Side-chain preferences of an antibody Fv directed at a Deinococcus N-acetyltransferase

An isoleucine on a helix near the C-terminus of the target, an N-acetyltransferase from Deinococcus, meets both chains of the starting antibody Fv. Further helical residues, loops and neighboring strands complete the site. All structures and outcomes described here are computed by a predictive model, and none has been tested experimentally.

Target sequence: MSDITIRNQTELKHYEAVLNGEVVAFAEYRPLEGAVMFAHTEVNESIEGKGIGSALIRQALDETRAAGKWVIPMCPFVVGFIQRHPEYVEAVNPQHRRIFGI

Starting design: VH: EVQLVQSGGDLVQPGGSLRLSCAVSGFTDSIQFETWVRQAPGRGLEWVSLIFMEKDEQYADSVKGRFTISRDNSKNTLYLQMNSLRVEDTAVYYCARLEMSVTETDYNVYWGQGTLVTVSS VL: DIQMTQSPSALSASVGDRVTITCQASQDFKPLKNWYQQKPGKAPKLLIYDYSNLQTGVPSRFSGGGSGTDFTFTISSLQPEDIATYYCHQLNYQGATFGQGTKVELK

This is the structural model for those sequences.
Amino acid sequence: MSDITIRNQTELKHYEAVLNGEVVAFAEYRPLEGAVMFAHTEVNESIEGKGIGSALIRQALDETRAAGKWVIPMCPFVVGFIQRHPEYVEAVNPQHRRIFGI
Amino acid sequence: EVQLVQSGGDLVQPGGSLRLSCAVSGFTDSIQFETWVRQAPGRGLEWVSLIFMEKDEQYADSVKGRFTISRDNSKNTLYLQMNSLRVEDTAVYYCARLEMSVTETDYNVYWGQGTLVTVSS
Amino acid sequence: DIQMTQSPSALSASVGDRVTITCQASQDFKPLKNWYQQKPGKAPKLLIYDYSNLQTGVPSRFSGGGSGTDFTFTISSLQPEDIATYYCHQLNYQGATFGQGTKVELK
Repeated sequence: MSDITIRNQTELKHYEAVLNGEVVAFAEYRPLEGAVMFAHTEVNESIEGKGIGSALIRQALDETRAAGKWVIPMCPFVVGFIQRHPEYVEAVNPQHRRIFGI
Repeated sequence: EVQLVQSGGDLVQPGGSLRLSCAVSGFTDSIQFETWVRQAPGRGLEWVSLIFMEKDEQYADSVKGRFTISRDNSKNTLYLQMNSLRVEDTAVYYCARLEMSVTETDYNVYWGQGTLVTVSS
Repeated sequence: DIQMTQSPSALSASVGDRVTITCQASQDFKPLKNWYQQKPGKAPKLLIYDYSNLQTGVPSRFSGGGSGTDFTFTISSLQPEDIATYYCHQLNYQGATFGQGTKVELK
């Protein structure tokens, strides 16, 4: 769908994907000194398999890297995304990678 | 400096229950594990349970369903609730905190002093 | 639980000898691989973290290596204060495991 909007709601500490005015996926995070911890991701069942969750995580990780911060992938969805997209392994501090099996 | 102070060790009968406590102080923001490790007399170290980043709990197969790790964040105290205790649970129990810096390359492990749990009829 | 097989279970060596201990995990879930020293009546002490990184304040005669499921620990020149039991260890967010230990004694 061409009207998917992904945005960072910094006051709510989550990234969200919005479709037709409705939040259909979100990724909650906790800012830390020099890092962003992604703690929980939800994707609406009705949109699963359409790549919206991956697009959400891609933008969240790209923006975290652009801000010069490490990614801490606390949730299985983000770990799974990194496993499927190995170019994002470099977003995780090398000292932390083995904690997450990446 | 991070310090871990343990309490709650006792003599209990098989089938009994006991709660171990580990008060944690002096820590800063980090990637961290808080863990329970035990050592039966004359035996090696055995990992029991961990809580990762105050959130995700994991258990060794030998204690699943009987032991529960938890944390009271207002008191910065780690607990191990032990139910359905067996003679083979007899050990010195250590709590430990493992920290990795969020941004730097350092790794620290801090241990409690150990507390004895004896399960005997 | 992942099994950790540590070899040997015990050894005797003289001061100045090279000591090598090996550890093999049953599966590779890409965990941290660590080495601990424990002396009687004391809590374990971390010596090596993540295969080969020497912990601050640990003498340079201690080293680690390996990759995947196989990793090693070496004392290049055994000293009397190195008499202890040594444990391999692995850790990630899904759990931890210790090897059964290697007791190192003076000959």

Numbering is sequential along each chain and follows no antibody scheme. The isoleucine, target I99, initially contacts heavy-chain F33, F52 and M100 and light-chain L32, N92 and Y93. Beside it, target R98 forms a salt bridge with light-chain D50. Each design is built from and compared with the reference, the best sequence so far, beginning with the starting design.

The first design combines heavy-chain F33L in CDR-H1 with light-chain N92P in CDR-L3, and is strongly disfavored by the calculation. Both original residues rest against target I99, but the variant cannot be placed reliably. A smaller side chain and a proline-constrained loop could each disturb this contact.

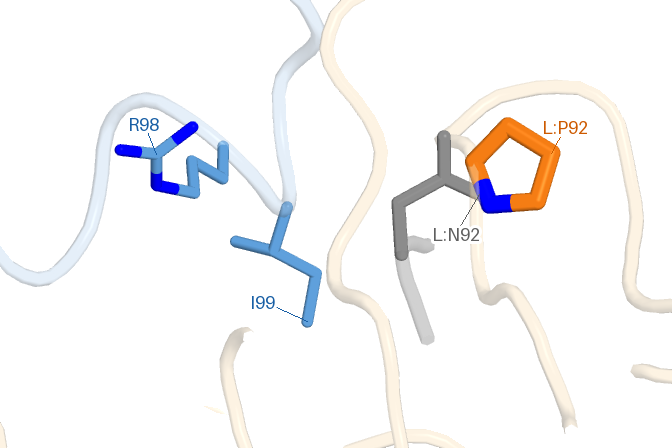
Light-chain N92P near target R98 and I99, with the old side chain gray, the new one orange and target residues blue. Dashes in these pictures mark polar contacts in a single prediction; the description keeps to bonds found in a majority of the models.

Light-chain L91I and Y93L, both in CDR-L3, are together predicted to be neutral and are not retained. Position 91 still only grazes target R98. Leucine at 93 preserves the backbone hydrogen bond to target I99 and the contact with F100, and adds V79, so the aromatic ring appears dispensable. Elsewhere, heavy-chain I31 gains target M74, while heavy-chain K55 loses its bond to the target A39 backbone.

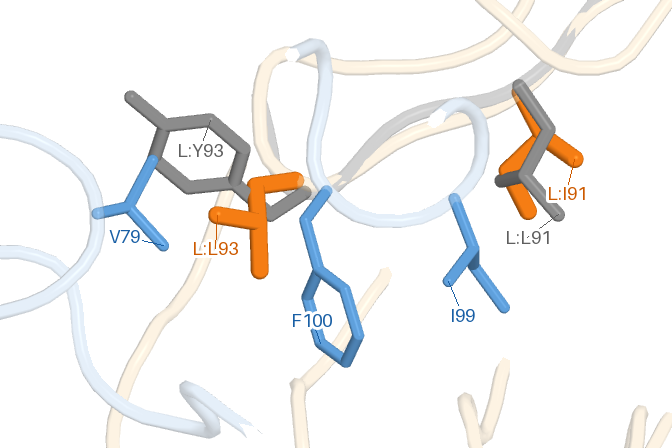
Light-chain Y93L and L91I with target V79, I99 and F100, the old binder superposed on the new pose.

Heavy-chain V102M and E104H in CDR-H3, with light-chain K30W in CDR-L1, score far below the reference. Originally, heavy-chain V102 makes a backbone hydrogen bond to target N93, heavy-chain E104 brushes the same residue, and light-chain K30 lies against target G101 and I102. The variant has no dependable binding geometry, leaving the cause unresolved.

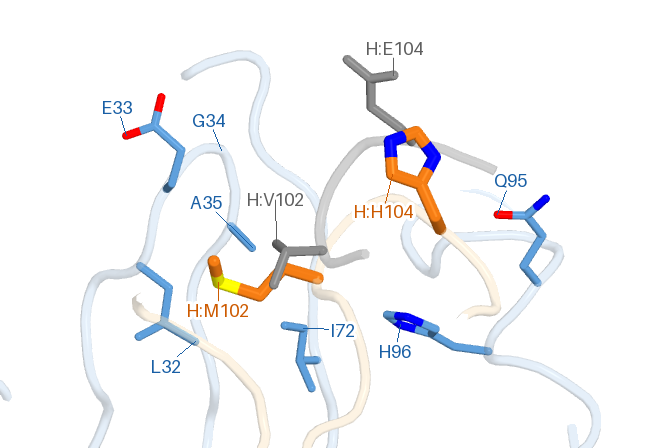
Heavy-chain V102M and E104H near target L32, E33, G34, A35, I72, Q95 and H96.

With heavy-chain V102L and light-chain Y93I and Q94R, predicted affinity increases greatly, and this design becomes the reference. Heavy-chain position 102 exchanges its backbone bond to target N93 for a nonpolar contact with target L32. Light-chain I93 keeps the bond to target I99 and meets V79 as well as F100, while light-chain R94 newly skims target Q83, F100 and G101. Heavy-chain I31 gains target M74, and heavy-chain F52 leaves I99. Better hydrophobic fit is a plausible explanation, although no single replacement can be credited.

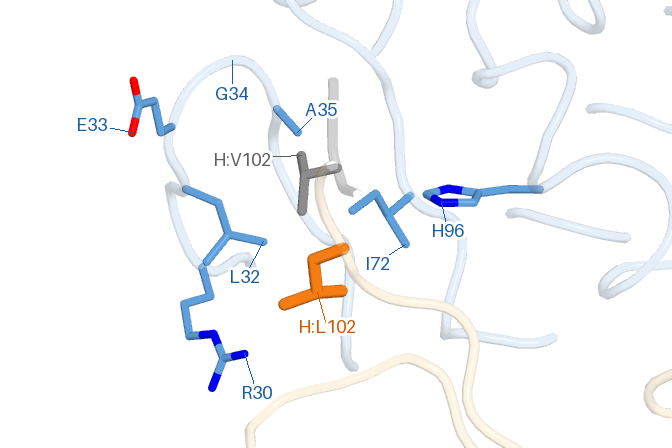
Heavy-chain V102L near target R30, L32, E33, G34, A35, I72 and H96.

Heavy-chain L102I with the light-chain reversion R94Q comes out behind in the prediction. Isoleucine still reaches target L32, but glutamine gives up the arginine's faint contacts, and heavy-chain F52 returns to target I99. Either the different branching or the lost arginine may be responsible.

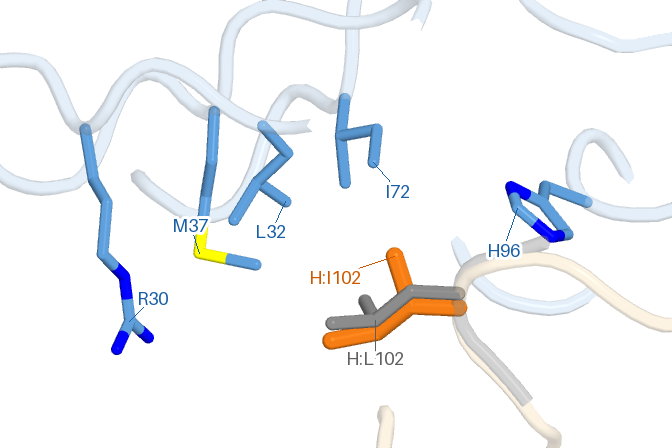
Heavy-chain L102I near target R30, L32, M37, I72 and H96.

The pairing of heavy-chain L102V and light-chain P31E is disfavored by the calculation. Valine touches target L32 and also I72, while the CDR-L1 glutamate stays at the fringe of target R98 without forming a salt bridge. These contacts do not explain the decline.

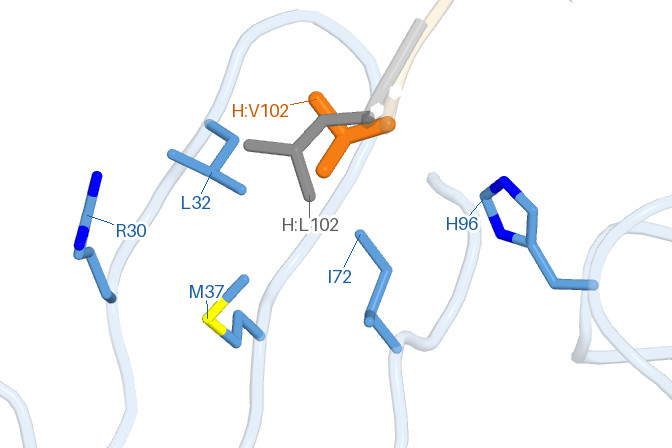
Heavy-chain L102V near target R30, L32, M37, I72 and H96.

Predicted affinity decreases sharply with light-chain Y51Q in CDR-L2 and N92I. Glutamine loses the tyrosine's contact with target R98, whereas isoleucine remains against target I99. The Fv shifts: heavy-chain I31 leaves target M74 and I99, heavy-chain E54 takes over the salt bridge to target R30 from heavy-chain D29, and heavy-chain L102 gains target E33 and N93. Aromatic rings pack well against arginine, so the tyrosine may help fix the orientation.

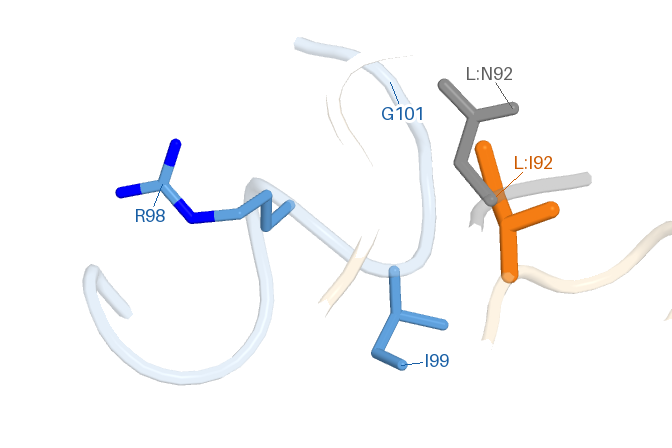
Light-chain N92I near target R98, I99 and G101.

A design carrying heavy-chain F52V in CDR-H2, heavy-chain L102V and light-chain N92R falls far behind in the prediction. Heavy-chain position 52 moves from target F100 to M74, and position 102 trades target L32 for the backbone bond to N93. The light-chain arginine scarcely reaches target I99, a nonpolar partner unlikely to suit its charge. The pose again shifts, and heavy-chain I31 loses target M74 and I99.

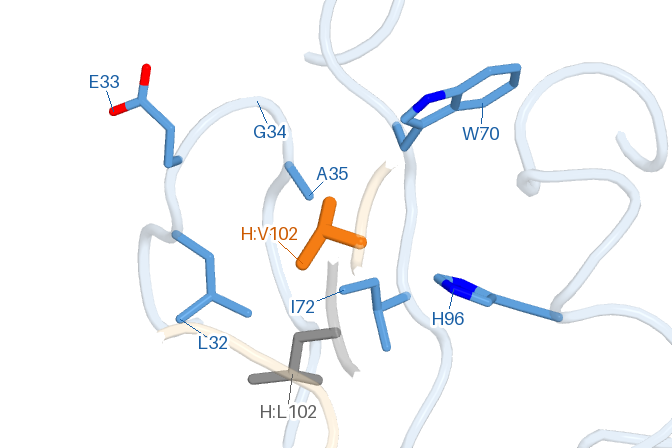
Heavy-chain L102V near target L32, E33, G34, A35, W70, I72 and H96.

Heavy-chain L102V and T105A, both in CDR-H3, score below the reference. The smaller side chains keep their respective target partners, L32 and Q95. They may bury less surface, but the contacts offer no clear explanation.

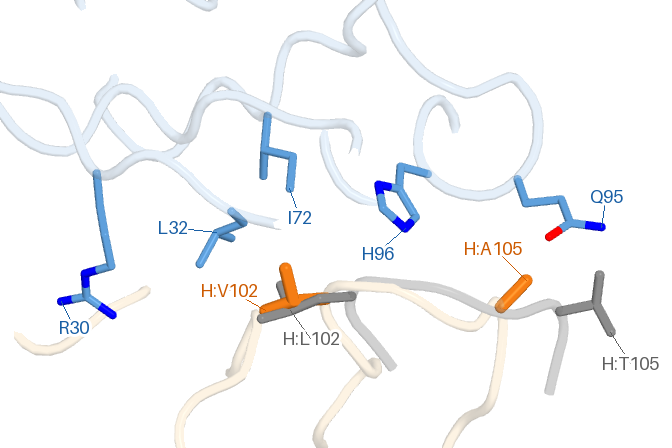
Heavy-chain L102V and T105A near target R30, L32, I72, Q95 and H96.

Heavy-chain S30A in CDR-H1 and light-chain P31A are predicted to be beneficial, and both enter the reference. The heavy-chain alanine makes a slight new contact with target M74, while the light-chain alanine, like the proline, only skirts target R98. Heavy-chain L102 gains target I72, and light-chain L32 loses R98. With so little direct contact, the benefit may arise from how the loops settle.

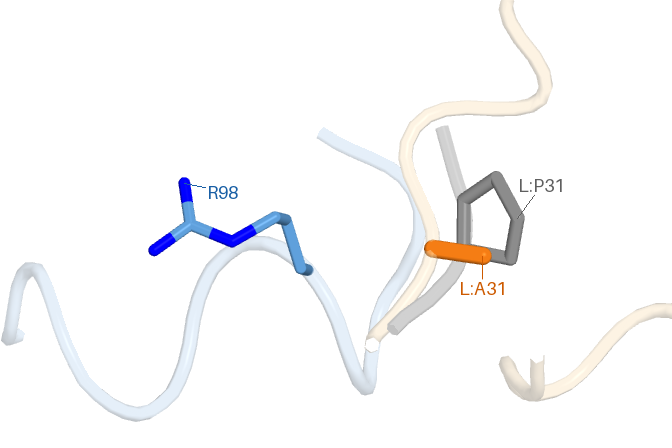
Light-chain P31A beside target R98.

For heavy-chain K55E and Q58R in CDR-H2, together with heavy-chain M100L in CDR-H3, predicted affinity decreases. Glutamate hydrogen-bonds to target H40, where lysine only brushed A39, and position 58 stays clear of the target. Leucine keeps target H96 but loses I99. Heavy-chain I31 also leaves target I99, and light-chain K30 leaves target I102. The new hydrogen bond apparently fails to offset the other changes.

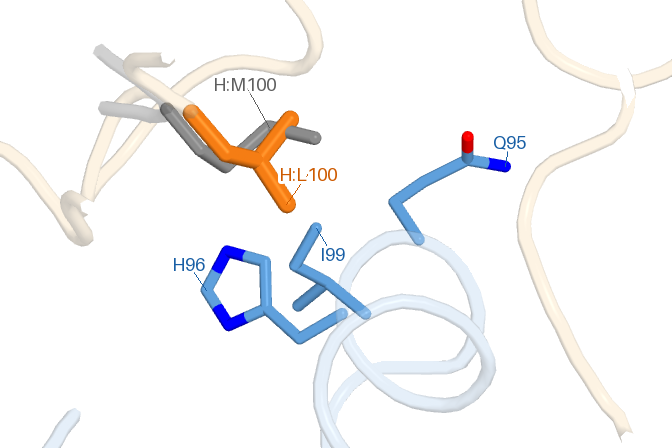
Heavy-chain M100L near target Q95, H96 and I99.

Heavy-chain D56Y with Q58R is favored by the calculation and becomes the reference. Whereas aspartate only grazes target P76, tyrosine lies against C75 and P76 and hydrogen-bonds to H40 and the A39 backbone. The arginine touches target P76 lightly. Heavy-chain M53 gains target M37 and A39, and heavy-chain F52 moves from target F100 to M74, while the heavy-chain D29 salt bridge and the heavy-chain I31 contact with target I99 disappear. Tyrosine probably suits this spot because its ring covers nonpolar surface while its hydroxyl reaches the strand, though the arginine may also contribute.

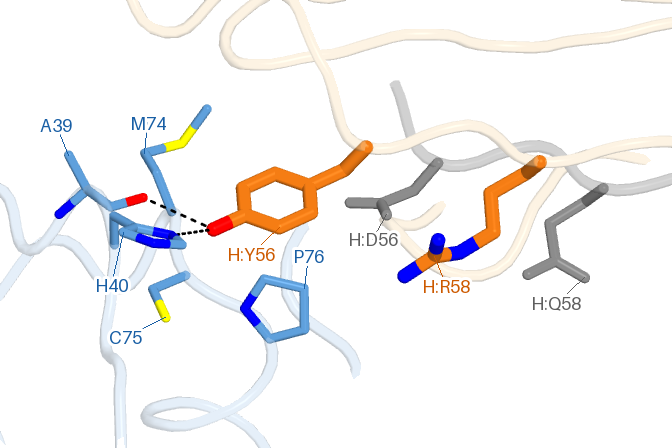
Heavy-chain D56Y and Q58R with target A39, H40, M74, C75 and P76.

The combination of heavy-chain K55E and R58Q with light-chain Y51F is predicted to be deleterious. The lysine now rests on target H40 and hydrogen-bonds to it, whereas glutamate makes only marginal contact. Glutamine loses target P76, and phenylalanine largely withdraws from target R98. Heavy-chain M53 loses target M37 and A39, and heavy-chain Y56 its bond to A39, suggesting that CDR-H2 loosens from the strand.

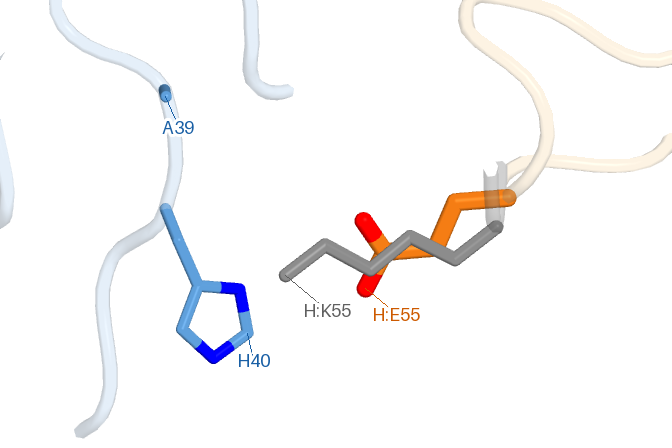
Heavy-chain K55E near target A39 and H40.

Heavy-chain A30G and M100L leave predicted affinity essentially unchanged, and the reference stands. Glycine brushes target M37, where alanine has no steady contact, and leucine again keeps target H96 while losing I99. Methionine's extra reach therefore seems dispensable in this setting.

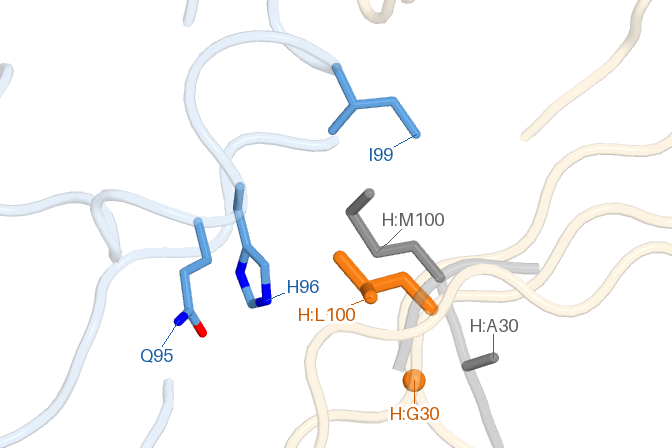
Heavy-chain M100L and A30G, shown with target Q95, H96 and I99.

With heavy-chain M53H, R58Q and T105P, the design scores below the reference. Histidine retains only target M74 from methionine's contacts with M37, A39 and M74. Glutamine loses target P76, and proline remains against target Q95. Heavy-chain Y56 also loses its bond to target A39, and heavy-chain M100 leaves target H96. A rigid polar ring may fit the nonpolar patch less well than flexible methionine.

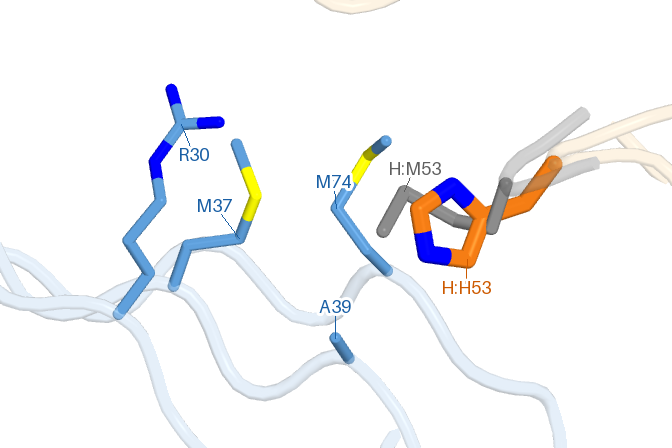
Heavy-chain M53H near target R30, M37, A39 and M74.

Heavy-chain Y56V with light-chain L32Y comes out behind in the prediction. Valine keeps target P76 but loses C75 and the hydrogen bonds to A39 and H40, and heavy-chain M53 leaves target M37 and A39. The new CDR-L1 tyrosine keeps target I99, adds R98 and bonds to the Q95 backbone, while light-chain R94 bonds to the target G101 backbone. The losses around CDR-H2 seem to outweigh these gains.

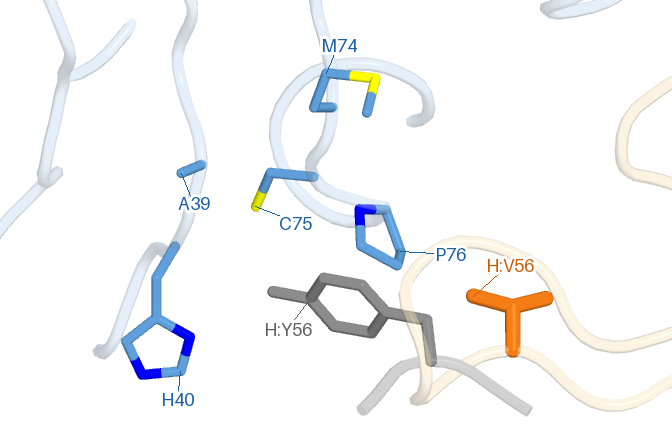
Heavy-chain Y56V near target A39, H40, M74, C75 and P76.

The calculation disfavors heavy-chain F33A combined with light-chain I93V. Alanine cannot reach target I99 as phenylalanine does. Valine preserves the backbone bond to target I99 and the contact with F100, but loses V79. Both truncations remove nonpolar contact, a likely reason for the decline.

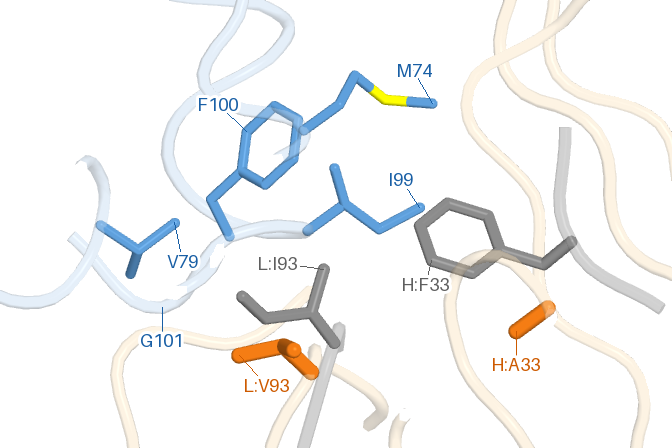
Light-chain I93V and heavy-chain F33A near target M74, V79, I99, F100 and G101.

Heavy-chain Y56I and T105P with light-chain R94Q are predicted to be deleterious. Isoleucine, like valine, retains only target P76 and has no side-chain group for hydrogen bonding. Proline's contact with target Q95 is faint, and light-chain position 94 still just grazes target Q83. Heavy-chain M53 loses target M37 and A39, and heavy-chain K55 its packing against target H40. The recurring pattern suggests that the tyrosine holds CDR-H2 against the strand.

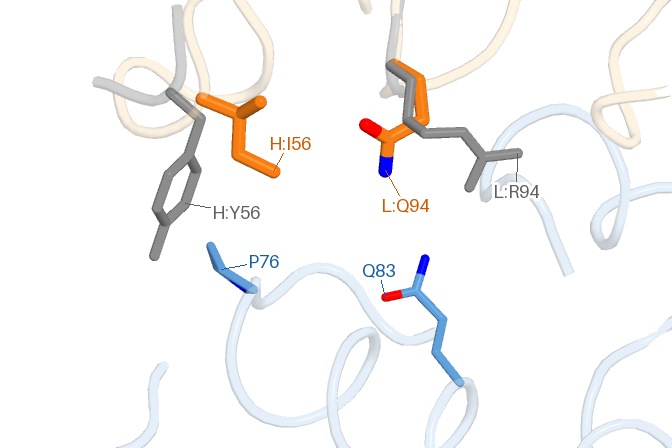
Heavy-chain Y56I and light-chain R94Q with target P76 and Q83, the old binder superposed on the new pose.

The best design overall carries heavy-chain S30A, D56Y, Q58R and V102L and light-chain P31A, Y93I and Q94R. It scores far above the starting design, and its interface is predicted with confidence.

Final design: VH: EVQLVQSGGDLVQPGGSLRLSCAVSGFTDAIQFETWVRQAPGRGLEWVSLIFMEKYERYADSVKGRFTISRDNSKNTLYLQMNSLRVEDTAVYYCARLEMSLTETDYNVYWGQGTLVTVSS VL: DIQMTQSPSALSASVGDRVTITCQASQDFKALKNWYQQKPGKAPKLLIYDYSNLQTGVPSRFSGGGSGTDFTFTISSLQPEDIATYYCHQLNIRGATFGQGTKVELK

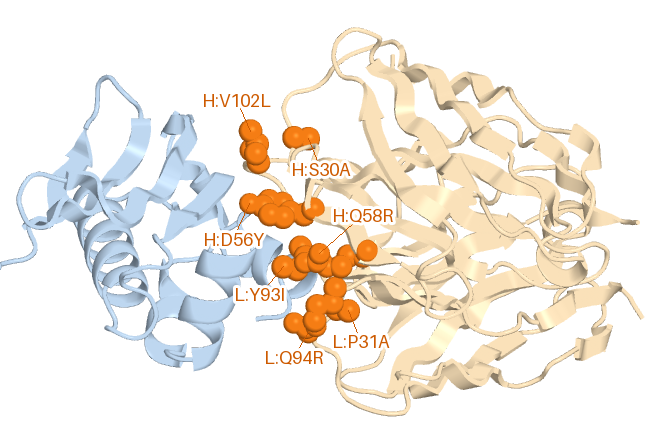
The whole final complex, with the target pale blue, the binder pale orange and side chains that differ from the start as orange spheres.

The predictions favor a largely nonpolar enclosure of target I99 and F100. It is built from heavy-chain F33 and light-chain L32, N92 and I93, the last reaching target V79 and making a backbone bond to I99. Heavy-chain I31 spans target I72, M74, H96 and F100, and target R98 is met by the acidic light-chain D50 and the aromatic light-chain Y51. Along the strands, the calculation prefers leucine at heavy-chain 102 against target L32, and methionine at heavy-chain 53 over target M37, A39 and M74. It also favors lysine at heavy-chain 55 beside target H40, and tyrosine at heavy-chain 56, which combines packing against target P76 with hydrogen bonds to the strand.

Because replacements are always made together, these preferences remain inferences. With that caveat, the predictions argue against shrinking heavy-chain F33 or F52, replacing light-chain N92 or Y51, or placing glutamate at heavy-chain 55. They also disfavor valine or isoleucine at heavy-chain 56 and 102, even where those residues keep a target contact.